The target was ribosome-binding factor A from the Patescibacteria group.

Target sequence: MSKQRHTILTQHLQELAATFVNTQSNKTSLITITNTELAHSLDKIIFYVSVFPETAEGPAIGFLMRKRGECKKYLREKSNINHIPHVEFMIDEGEKSRRRVDELLSE

Starting nanobody, numbered sequentially along its chain: QVQLQESGGGLVQPGGSLRLSCAASGFTVSDAYMRWYRQAPGEEREFVAFIYPGSDITNYADSVKGRFTISRDNGKNTLYLQMNSLKPEDTAVYFCVASPPDSPTSWGQGTQVTVSS

This is the structural model for those sequences.
């Protein structure tokens, strides 16, 4: 697969996954997909998330882990791709650093 | 309800090793998003490593990659950080951080690691 096609596929799956996460959201936390890594083998995709407030990270990641199969099914149905990678969700630890810098600059 | 007790810190020479432990109660370590953070004097808390719930998927800060190993022992409900090839810049208070699926994120009190000749 070309580098351009890999990037386009990654962005498409991220947009679909963001929509899926938004339909599953509740009022206790905000979950945002901030980065996505699609394995070159196309067997695995990792959606990195930020959670607000940070104290809700445990419940949020626990919830997302329970929804991995449903997310994969949603991606298959909405993307028309026969082979959808295994879905994982992880906290974006790099996003925390970027967010802190932005907060300091905004003061 | 959630309790975290770090141990294993101390004074060590450059190039030495330490193993930190974090004994957990009130939740099952293998079900939680477990992390190590550290904080040097006058600095912000820095991510060190995580281990993903229900699997052996791990990740590390670039500054410790290849030198530190995060692990857990489910029988003892304990998280570990094996620190090898220690450097003076590793000097910090090290915190165990637990994010269980049904509880807020909790921080331990920390254990001091000092790397000095």
């Amino acid at each position: 697969m070309s580098k351009q096609r890999h990037t386009i596929l990654t962005q498409h799956l991220q947009e679909l996954a963001a929509t899926f996460v938004n339909t599953q959201s509740n009022k206790t936390s905000l979950i945002t997909i901030t980065n996505t890594e699609l394995a070159h083998s196309l067997d695995k995709i990792i959606f990195y998330v930020s959670v607000f407030p940070e104290t809700a990270e445990g419940p949020a990641i626990g919830f997302l882990m329970r929804k991995r199969g449903e997310c994969k099914k949603y991606l298959r149905e909405k993307s028309n791709i026969n082979h959808i990678p295994h879905v994982e969700f992880m906290i974006d630890e790099g996003e925390k650093s970027r967010r802190r810098v932005d907060e300091l600059l905004s003061e | 309800q959630v309790q975290l007790q770090e141990s294993g810190g101390g004074l060590v020479q450059p190039g030495g090793s330490l193993r930190l432990s974090c004994a957990a109660s009130g939740f099952t370590v293998s079900d939680a998003y477990m992390r190590w953070y550290r904080q040097a004097p006058g600095e912000e808390r820095e991510f060190v490593a995580f281990i993903y719930p229900g699997s052996d998927i791990t990740n590390y800060a670039d500054s410790v990659k290849g030198r530190f190993t995060i692990s857990r022992d489910n029988g003892k409900n304990t998280l570990y950080l094996q620190m090898n090839s220690l450097k003076p810049e590793d000097t910090a208070v090290y915190f165990c951080v637990a994010s269980p699926p049904d509880s807020p994120t909790s921080w331990g009190q920390g254990t001091q690691v000092t790397v000095s000749s």

All structures and binding outcomes here came from a model's predictions, and none was measured at the bench.

We began with Y33R+S103A on the nanobody. Y33, in CDR1, rested against target I91 and hydrogen-bonded to target E93, while S103, in CDR3, only grazed target G58 and P59. The candidate was predicted to diminish binding sharply, and the starting design stayed the incumbent. The model found no reliable pose. Arginine might seem a natural partner for a glutamate, but it may have been a poor substitute for a flat ring against isoleucine.

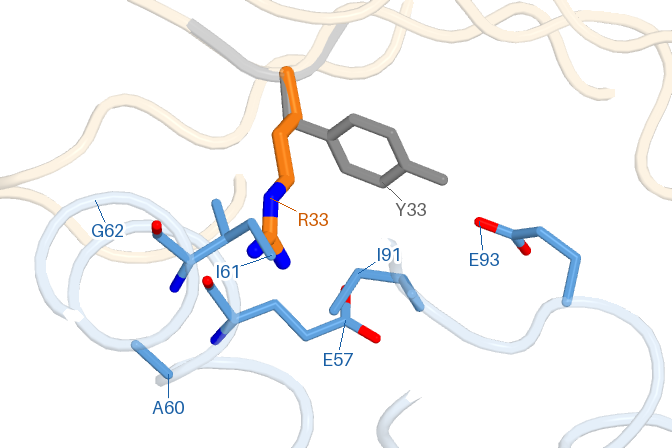
Y33R laid onto the starting pose near target I61, I91 and E93, with the old side chain gray, the new one orange and target residues blue. Dashes in these pictures mark polar contacts in a single prediction; the description keeps to bonds found in a majority of the models.

Next came F50I+P100A. The binder's F50, in CDR2, lightly touched target M90 and E93, and its P100, in CDR3, skirted target G58 and P59. Predicted affinity was lower, and the docking became uncertain. Neither residue had offered much contact, so the cause may have been indirect: replacing proline with alanine can loosen a loop.

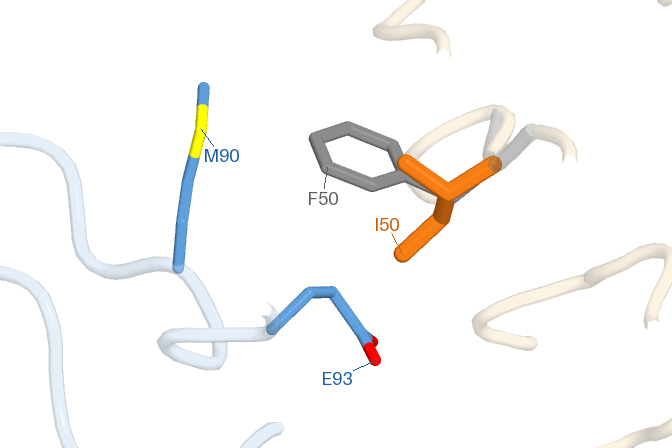
F50I laid onto the starting pose beside target M90 and E93.

In I57E+S99Y, the binder's CDR2 residue I57 had leaned on target M90, and its CDR3 residue S99 had brushed target E57 and G58. This was a much poorer predicted binder, with no dependable placement. Glutamate could have been repelled by nearby target E88, or tyrosine could have been too large for the serine's space. The pair did not let us tell which.

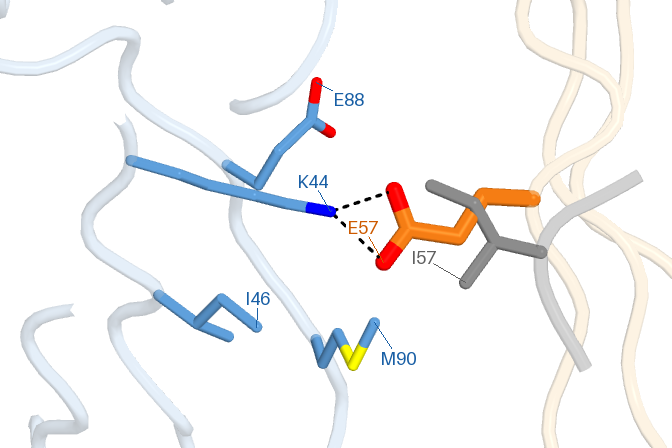
I57E with target K44, I46, E88 and M90.

Y33V+P100L changed both the tyrosine lying against target I91 and E93 and the proline at the edge of target G58 and P59. It was expected to hurt badly, and the model could not settle on a complex. Both new side chains were hydrophobic, but valine lacks tyrosine's reach and leucine lacks proline's grip on the backbone, and either shortfall could have mattered.

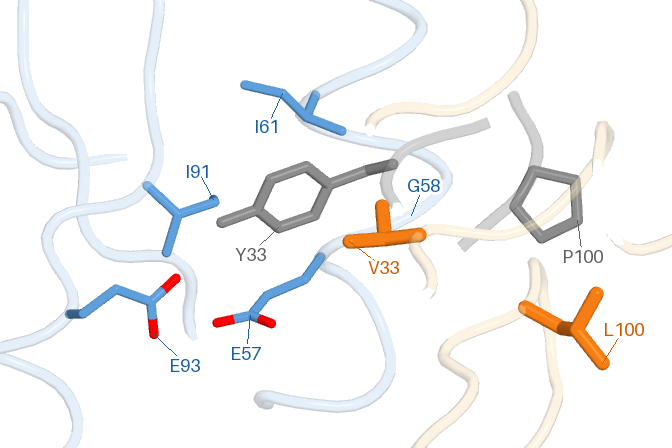
Y33V+P100L among target E57, G58, I61, I91 and E93.

P101R+T105D lay entirely in CDR3. P101 had glancing contact with target G58, P59 and G62, and the backbone of T105 hydrogen-bonded to that of target T55. The edits were predicted to impair binding severely, leaving no trustworthy pose. Aspartate would have brought negative charge close to target E54 and E57, a plausible source of repulsion, although the arginine may also have contributed.

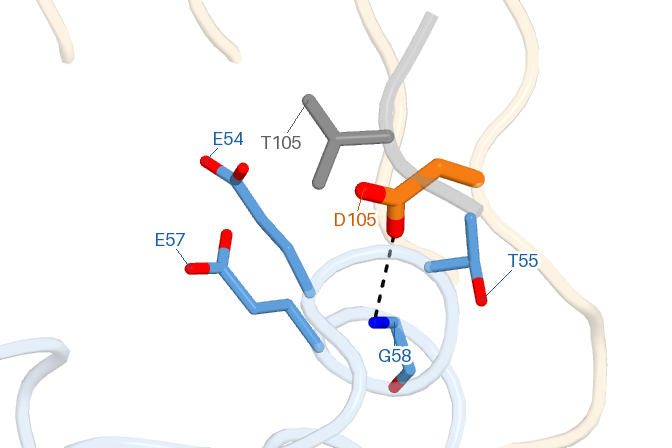
T105D near target E54, T55, E57 and G58.

With Y33F+S99Y, the ring against target I91 lost the hydroxyl that bonded to target E93, and the serine beside target E57 and G58 became aromatic. Predicted affinity was far lower, and the binding mode was unresolved. It would be tempting to blame the missing hydroxyl, but S99Y had now appeared in two unfavorable candidates, so crowding at binder position 99 was at least as plausible.

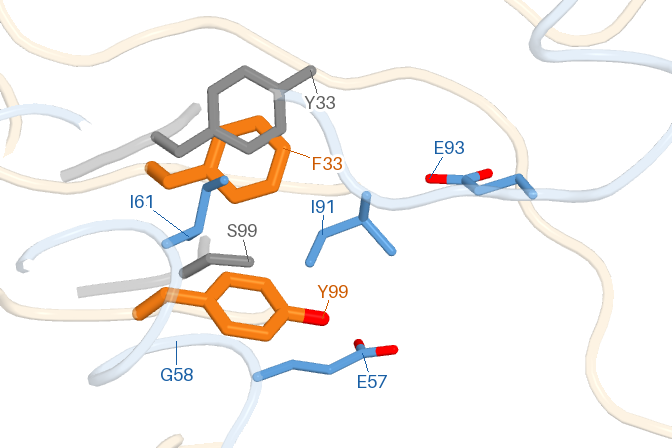
Y33F+S99Y with target E57, G58, I61, I91 and E93.

Then we had P53Y+S99L. The CDR2 proline sat against target M65, while S99 made its faint contact with target E57 and G58. This candidate was predicted to diminish binding greatly, and it could not be placed with confidence. Another large residue at binder position 99 fitted the idea of limited room, though losing the proline might equally have reshaped CDR2.

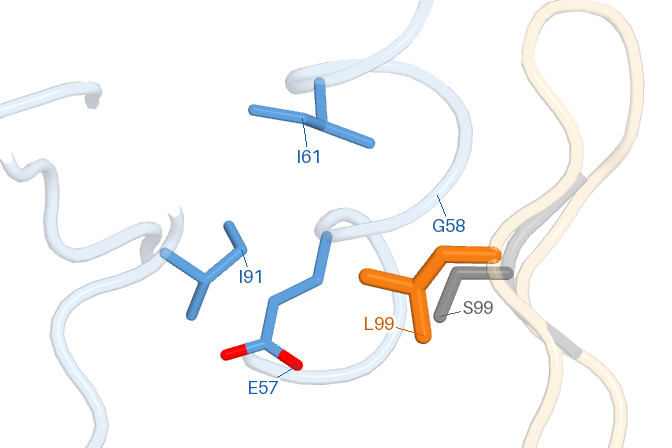
S99L near target E57, G58, I61 and I91.

Y33Q+I57V altered the binder's contacts with target I91 and E93 through the tyrosine, and with target M90 through the isoleucine. The result was a far poorer predicted binder without a credible pose. Glutamine can hydrogen-bond but has no ring to lay against a hydrophobic neighbor. Every replacement of Y33 had now accompanied a large predicted loss, which suggested that tyrosine suited the site, though none was tested alone.

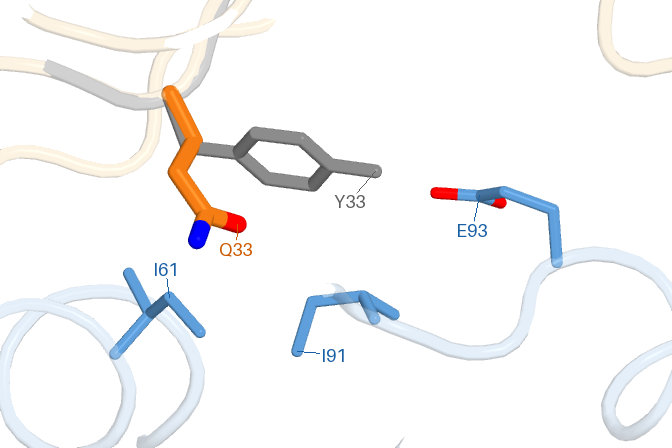
Y33Q laid onto the starting pose beside target I61, I91 and E93.

Y52H+T105Q came next. Y52, in CDR2, nestled against target M65, E88 and M90, and hydrogen-bonded to target E88 and the backbone of target F89. T105 made its backbone bond to target T55. The pair was expected to hurt, and the pose was again uncertain. Histidine is shorter and more polar than tyrosine, so it may have failed to cover the methionines while also reaching the target's strand.

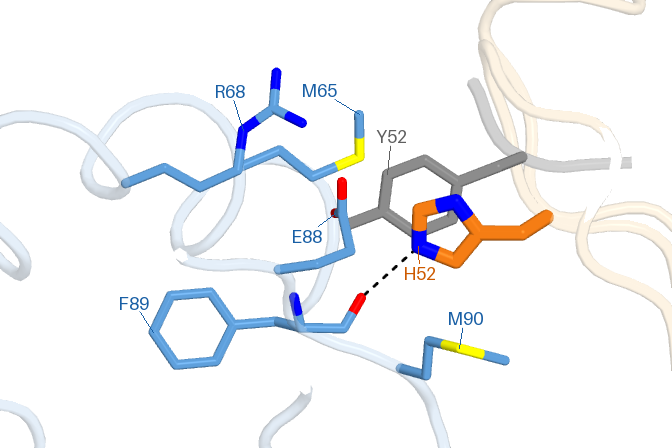
Y52H with target M65, R68, E88, F89 and M90.

R35E+T105N reversed a charge in CDR1 and changed the threonine bonded to the backbone of target T55. R35 had formed salt bridges with target E57 and E93, while lying near the like-charged target K96. The candidate was predicted to impair binding heavily, and no convincing complex emerged. The likeliest explanation was that a glutamate between those target glutamates turned attraction into repulsion.

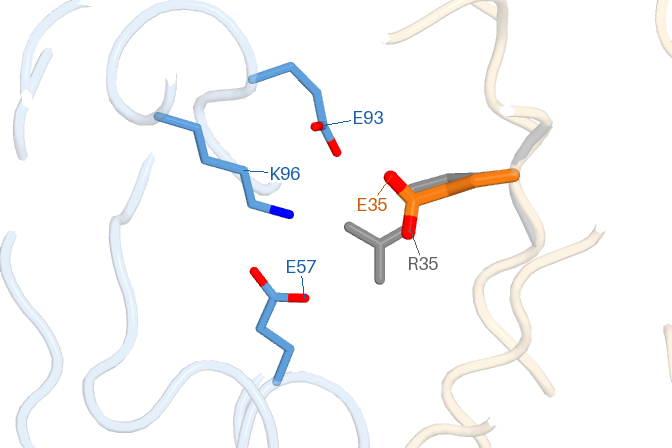
R35E laid onto the starting pose among target E57, E93 and K96.

In I57P+S103D, the isoleucine had rested on target M90, and the serine had just reached target G58 and P59. Predicted affinity was lower, with the docking left in doubt. Proline might have distorted CDR2, or aspartate might have been unwelcome near an acidic stretch of the target. The starting design was still the incumbent.

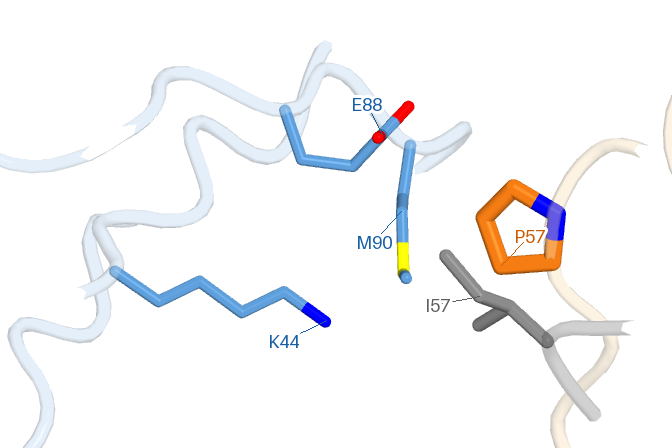
I57P near target K44, E88 and M90.

P101F+T105N replaced the proline that skimmed target G58, P59 and G62, together with the threonine whose backbone paired with target T55. This was predicted to improve binding, and it became the incumbent, carrying both edits forward. F101 settled against target G62 and M65, probably because a glycine leaves room on a helix for a ring to lie close. N105 kept the backbone bond, pressed against target T55, and added hydrogen bonds to target E57 and the backbone of target E54. A neutral amide can donate to such oxygens without being repelled.

Meanwhile, binder Y33 gained contact with target I61 and traded its bond to target E93 for one to the backbone of target I91. We could not divide the credit between the edits, but T105N in a favorable design strengthened the suspicion that R35E had caused the earlier loss.

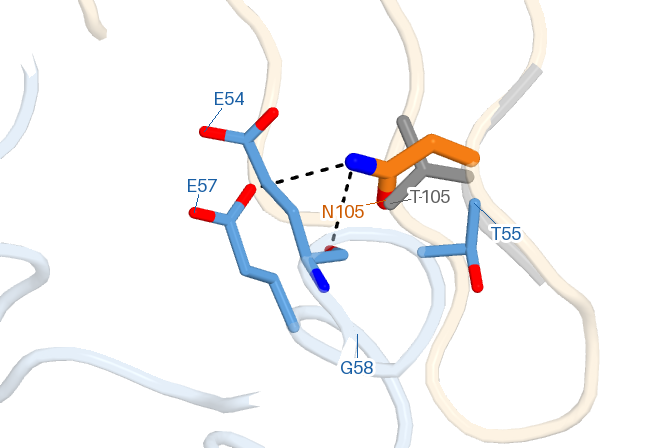
T105N with target E54, T55, E57 and G58.

On this incumbent we tried S103Q+N105H. S103 now lightly touched target T55 and P59, and N105 held its hydrogen bonds to target E54, T55 and E57. The candidate was a much poorer predicted binder, and the model lost confidence in its placement. Histidine can donate hydrogen bonds too, but its ring may not have matched the amide's geometry, and the longer glutamine could have added crowding.

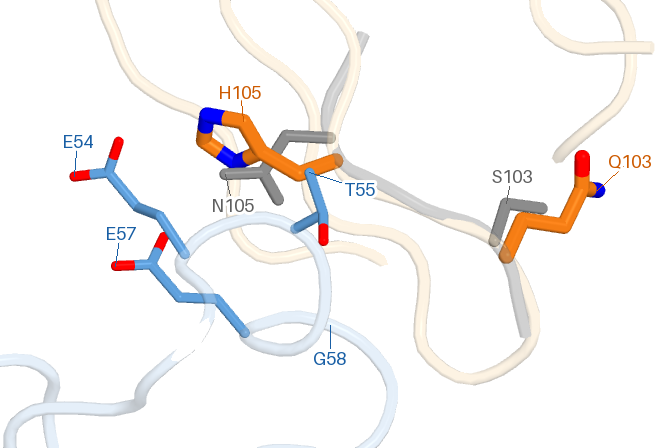
S103Q+N105H beside target E54, T55, E57 and G58.

F50D+P104V followed. In the incumbent, F50 lay against target M90, and P104, in CDR3, scarcely reached target T55. These edits were predicted to boost binding greatly, and both passed into the new incumbent. V104 made firmer contact with target T55, whereas D50 had no persistent contact with the target. Binder Y52 gained a hydrogen bond to the backbone of target I91 and left target M65, while binder Y33 let go of target I61 and the I91 backbone. Perhaps removing the bulky phenylalanine let Y52 approach the strand differently, but the contacts did not fully explain so large a gain.

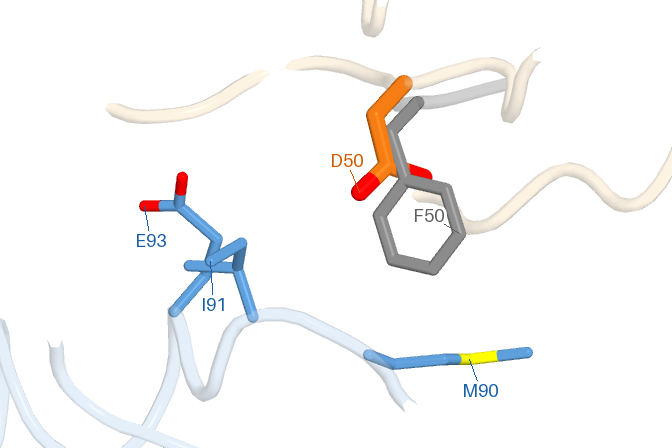
F50D near target M90, I91 and E93.

Y52L+N59I changed two CDR2 residues. Y52 now rested on target M90 and bonded to the backbone of target I91, and N59 only brushed target M90. Predicted affinity was far lower, so the incumbent stayed. L52 contacted target E88 and M90, I59 also lay against target M90, and binder Y33 regained its hold on target I61 and the I91 backbone. However, leucine could not make the tyrosine's hydrogen bond, and binder D50 now sat near the like-charged target E93. Extra hydrophobic contact apparently did not compensate.

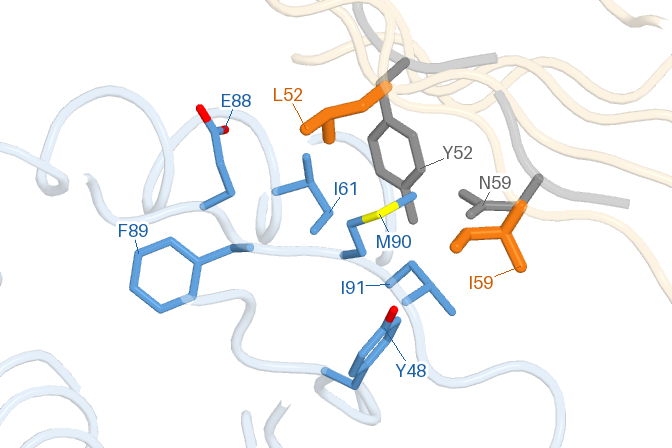
Y52L+N59I with target I61, E88, F89, M90 and I91.

In P100Q+N105S, the proline had bordered target G58 and P59, and the asparagine had bonded to target E54, T55 and E57. The pair was expected to hurt considerably, and it gave no reliable complex. Serine was probably too short to reproduce the amide's bonds, while giving up the proline may again have loosened CDR3.

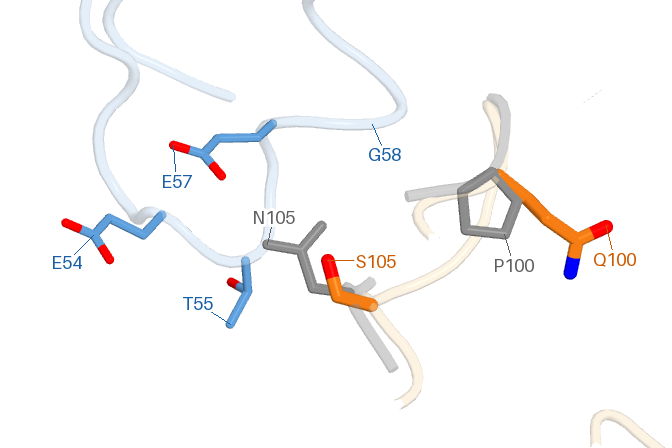
P100Q+N105S near target E54, T55, E57 and G58.

I57L+N105D exchanged the isoleucine on target M90 for its isomer, and the amide bonded to target E54, T55 and E57 for an acid. It was predicted to diminish binding sharply. The nanobody shifted on the target, and D105 merely grazed target T55, G58 and P59. L57 contacted target E88 and M90, binder Y33 met target G58 and I61, and binder S99 met target G58, but R35 lost its salt bridges. Aspartate has nearly asparagine's shape, yet its side chain cannot donate hydrogen bonds and would repel target E57. That offered a likely explanation, consistent with the earlier T105D candidate.

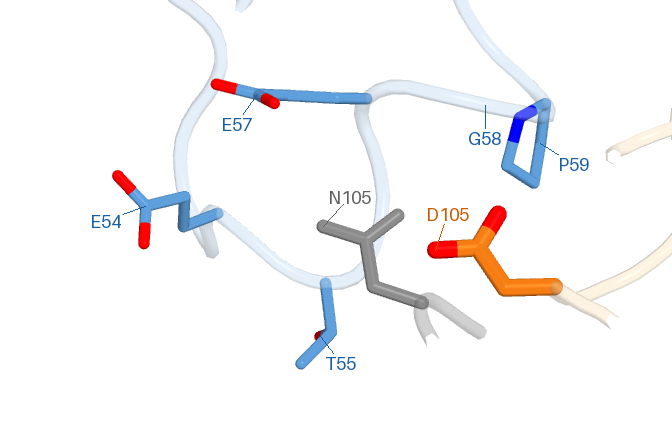
N105D with target E54, T55, E57, G58 and P59.

I57S+V104P shrank the side chain lying on target M90 and restored the original proline in place of the valine against target T55. This was a better predicted binder, and it became the incumbent with both edits. S57 only grazed target M90 and P104 only grazed target T55, so the contacts did not account for the gain. A small polar residue may simply have suited that part of CDR2. The result also suggested that valine at binder position 104 was dispensable, making F50D the more likely source of the earlier improvement.

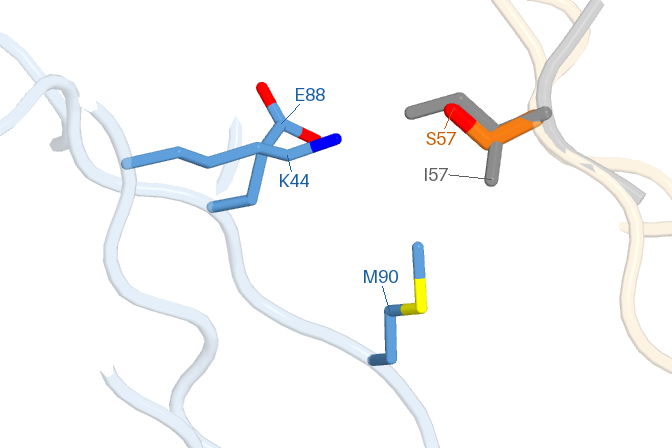
I57S near target K44, E88 and M90.

That candidate was the best overall. It differed from the start by F50D+I57S+P101F+T105N and was a far better predicted binder, with a confidently modelled interface.

Final sequence: QVQLQESGGGLVQPGGSLRLSCAASGFTVSDAYMRWYRQAPGEEREFVADIYPGSDSTNYADSVKGRFTISRDNGKNTLYLQMNSLKPEDTAVYFCVASPFDSPNSWGQGTQVTVSS

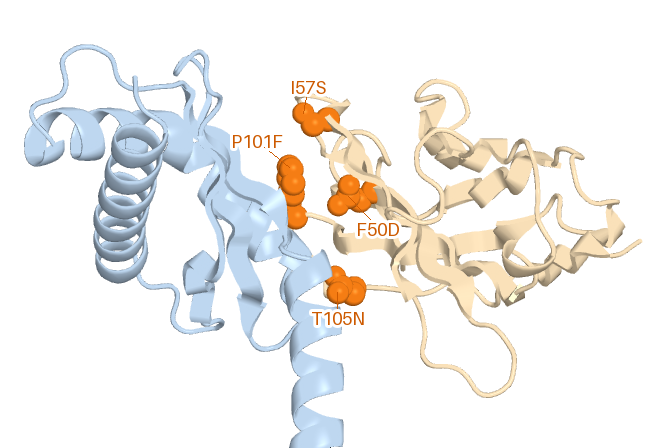
The whole final complex, with the target pale blue, the binder pale orange and side chains that differ from the start as orange spheres.

So what did this target want? The predictions favored neutral or positive hydrogen-bond donors facing its acidic residues: binder R35 between target E57 and E93, N105 along target E54, T55 and E57, and framework Y37 bonded to target E93 and K96. They favored rings on its hydrophobic patches, with Y33 on target I91, Y52 on target M90 and bonded to the I91 backbone, and F101 against target G62 and M65 alongside P53 on M65. Framework F47 and E44, never edited, lay against target E93 and R100, respectively.

Small polar residues at binder positions 50 and 57 went with higher predicted affinity despite making little contact. The changes to avoid, as far as paired edits could show, were acids at binder positions 35 and 105, bulk at 99, and replacement of Y33, Y52, P100 or, once in place, N105.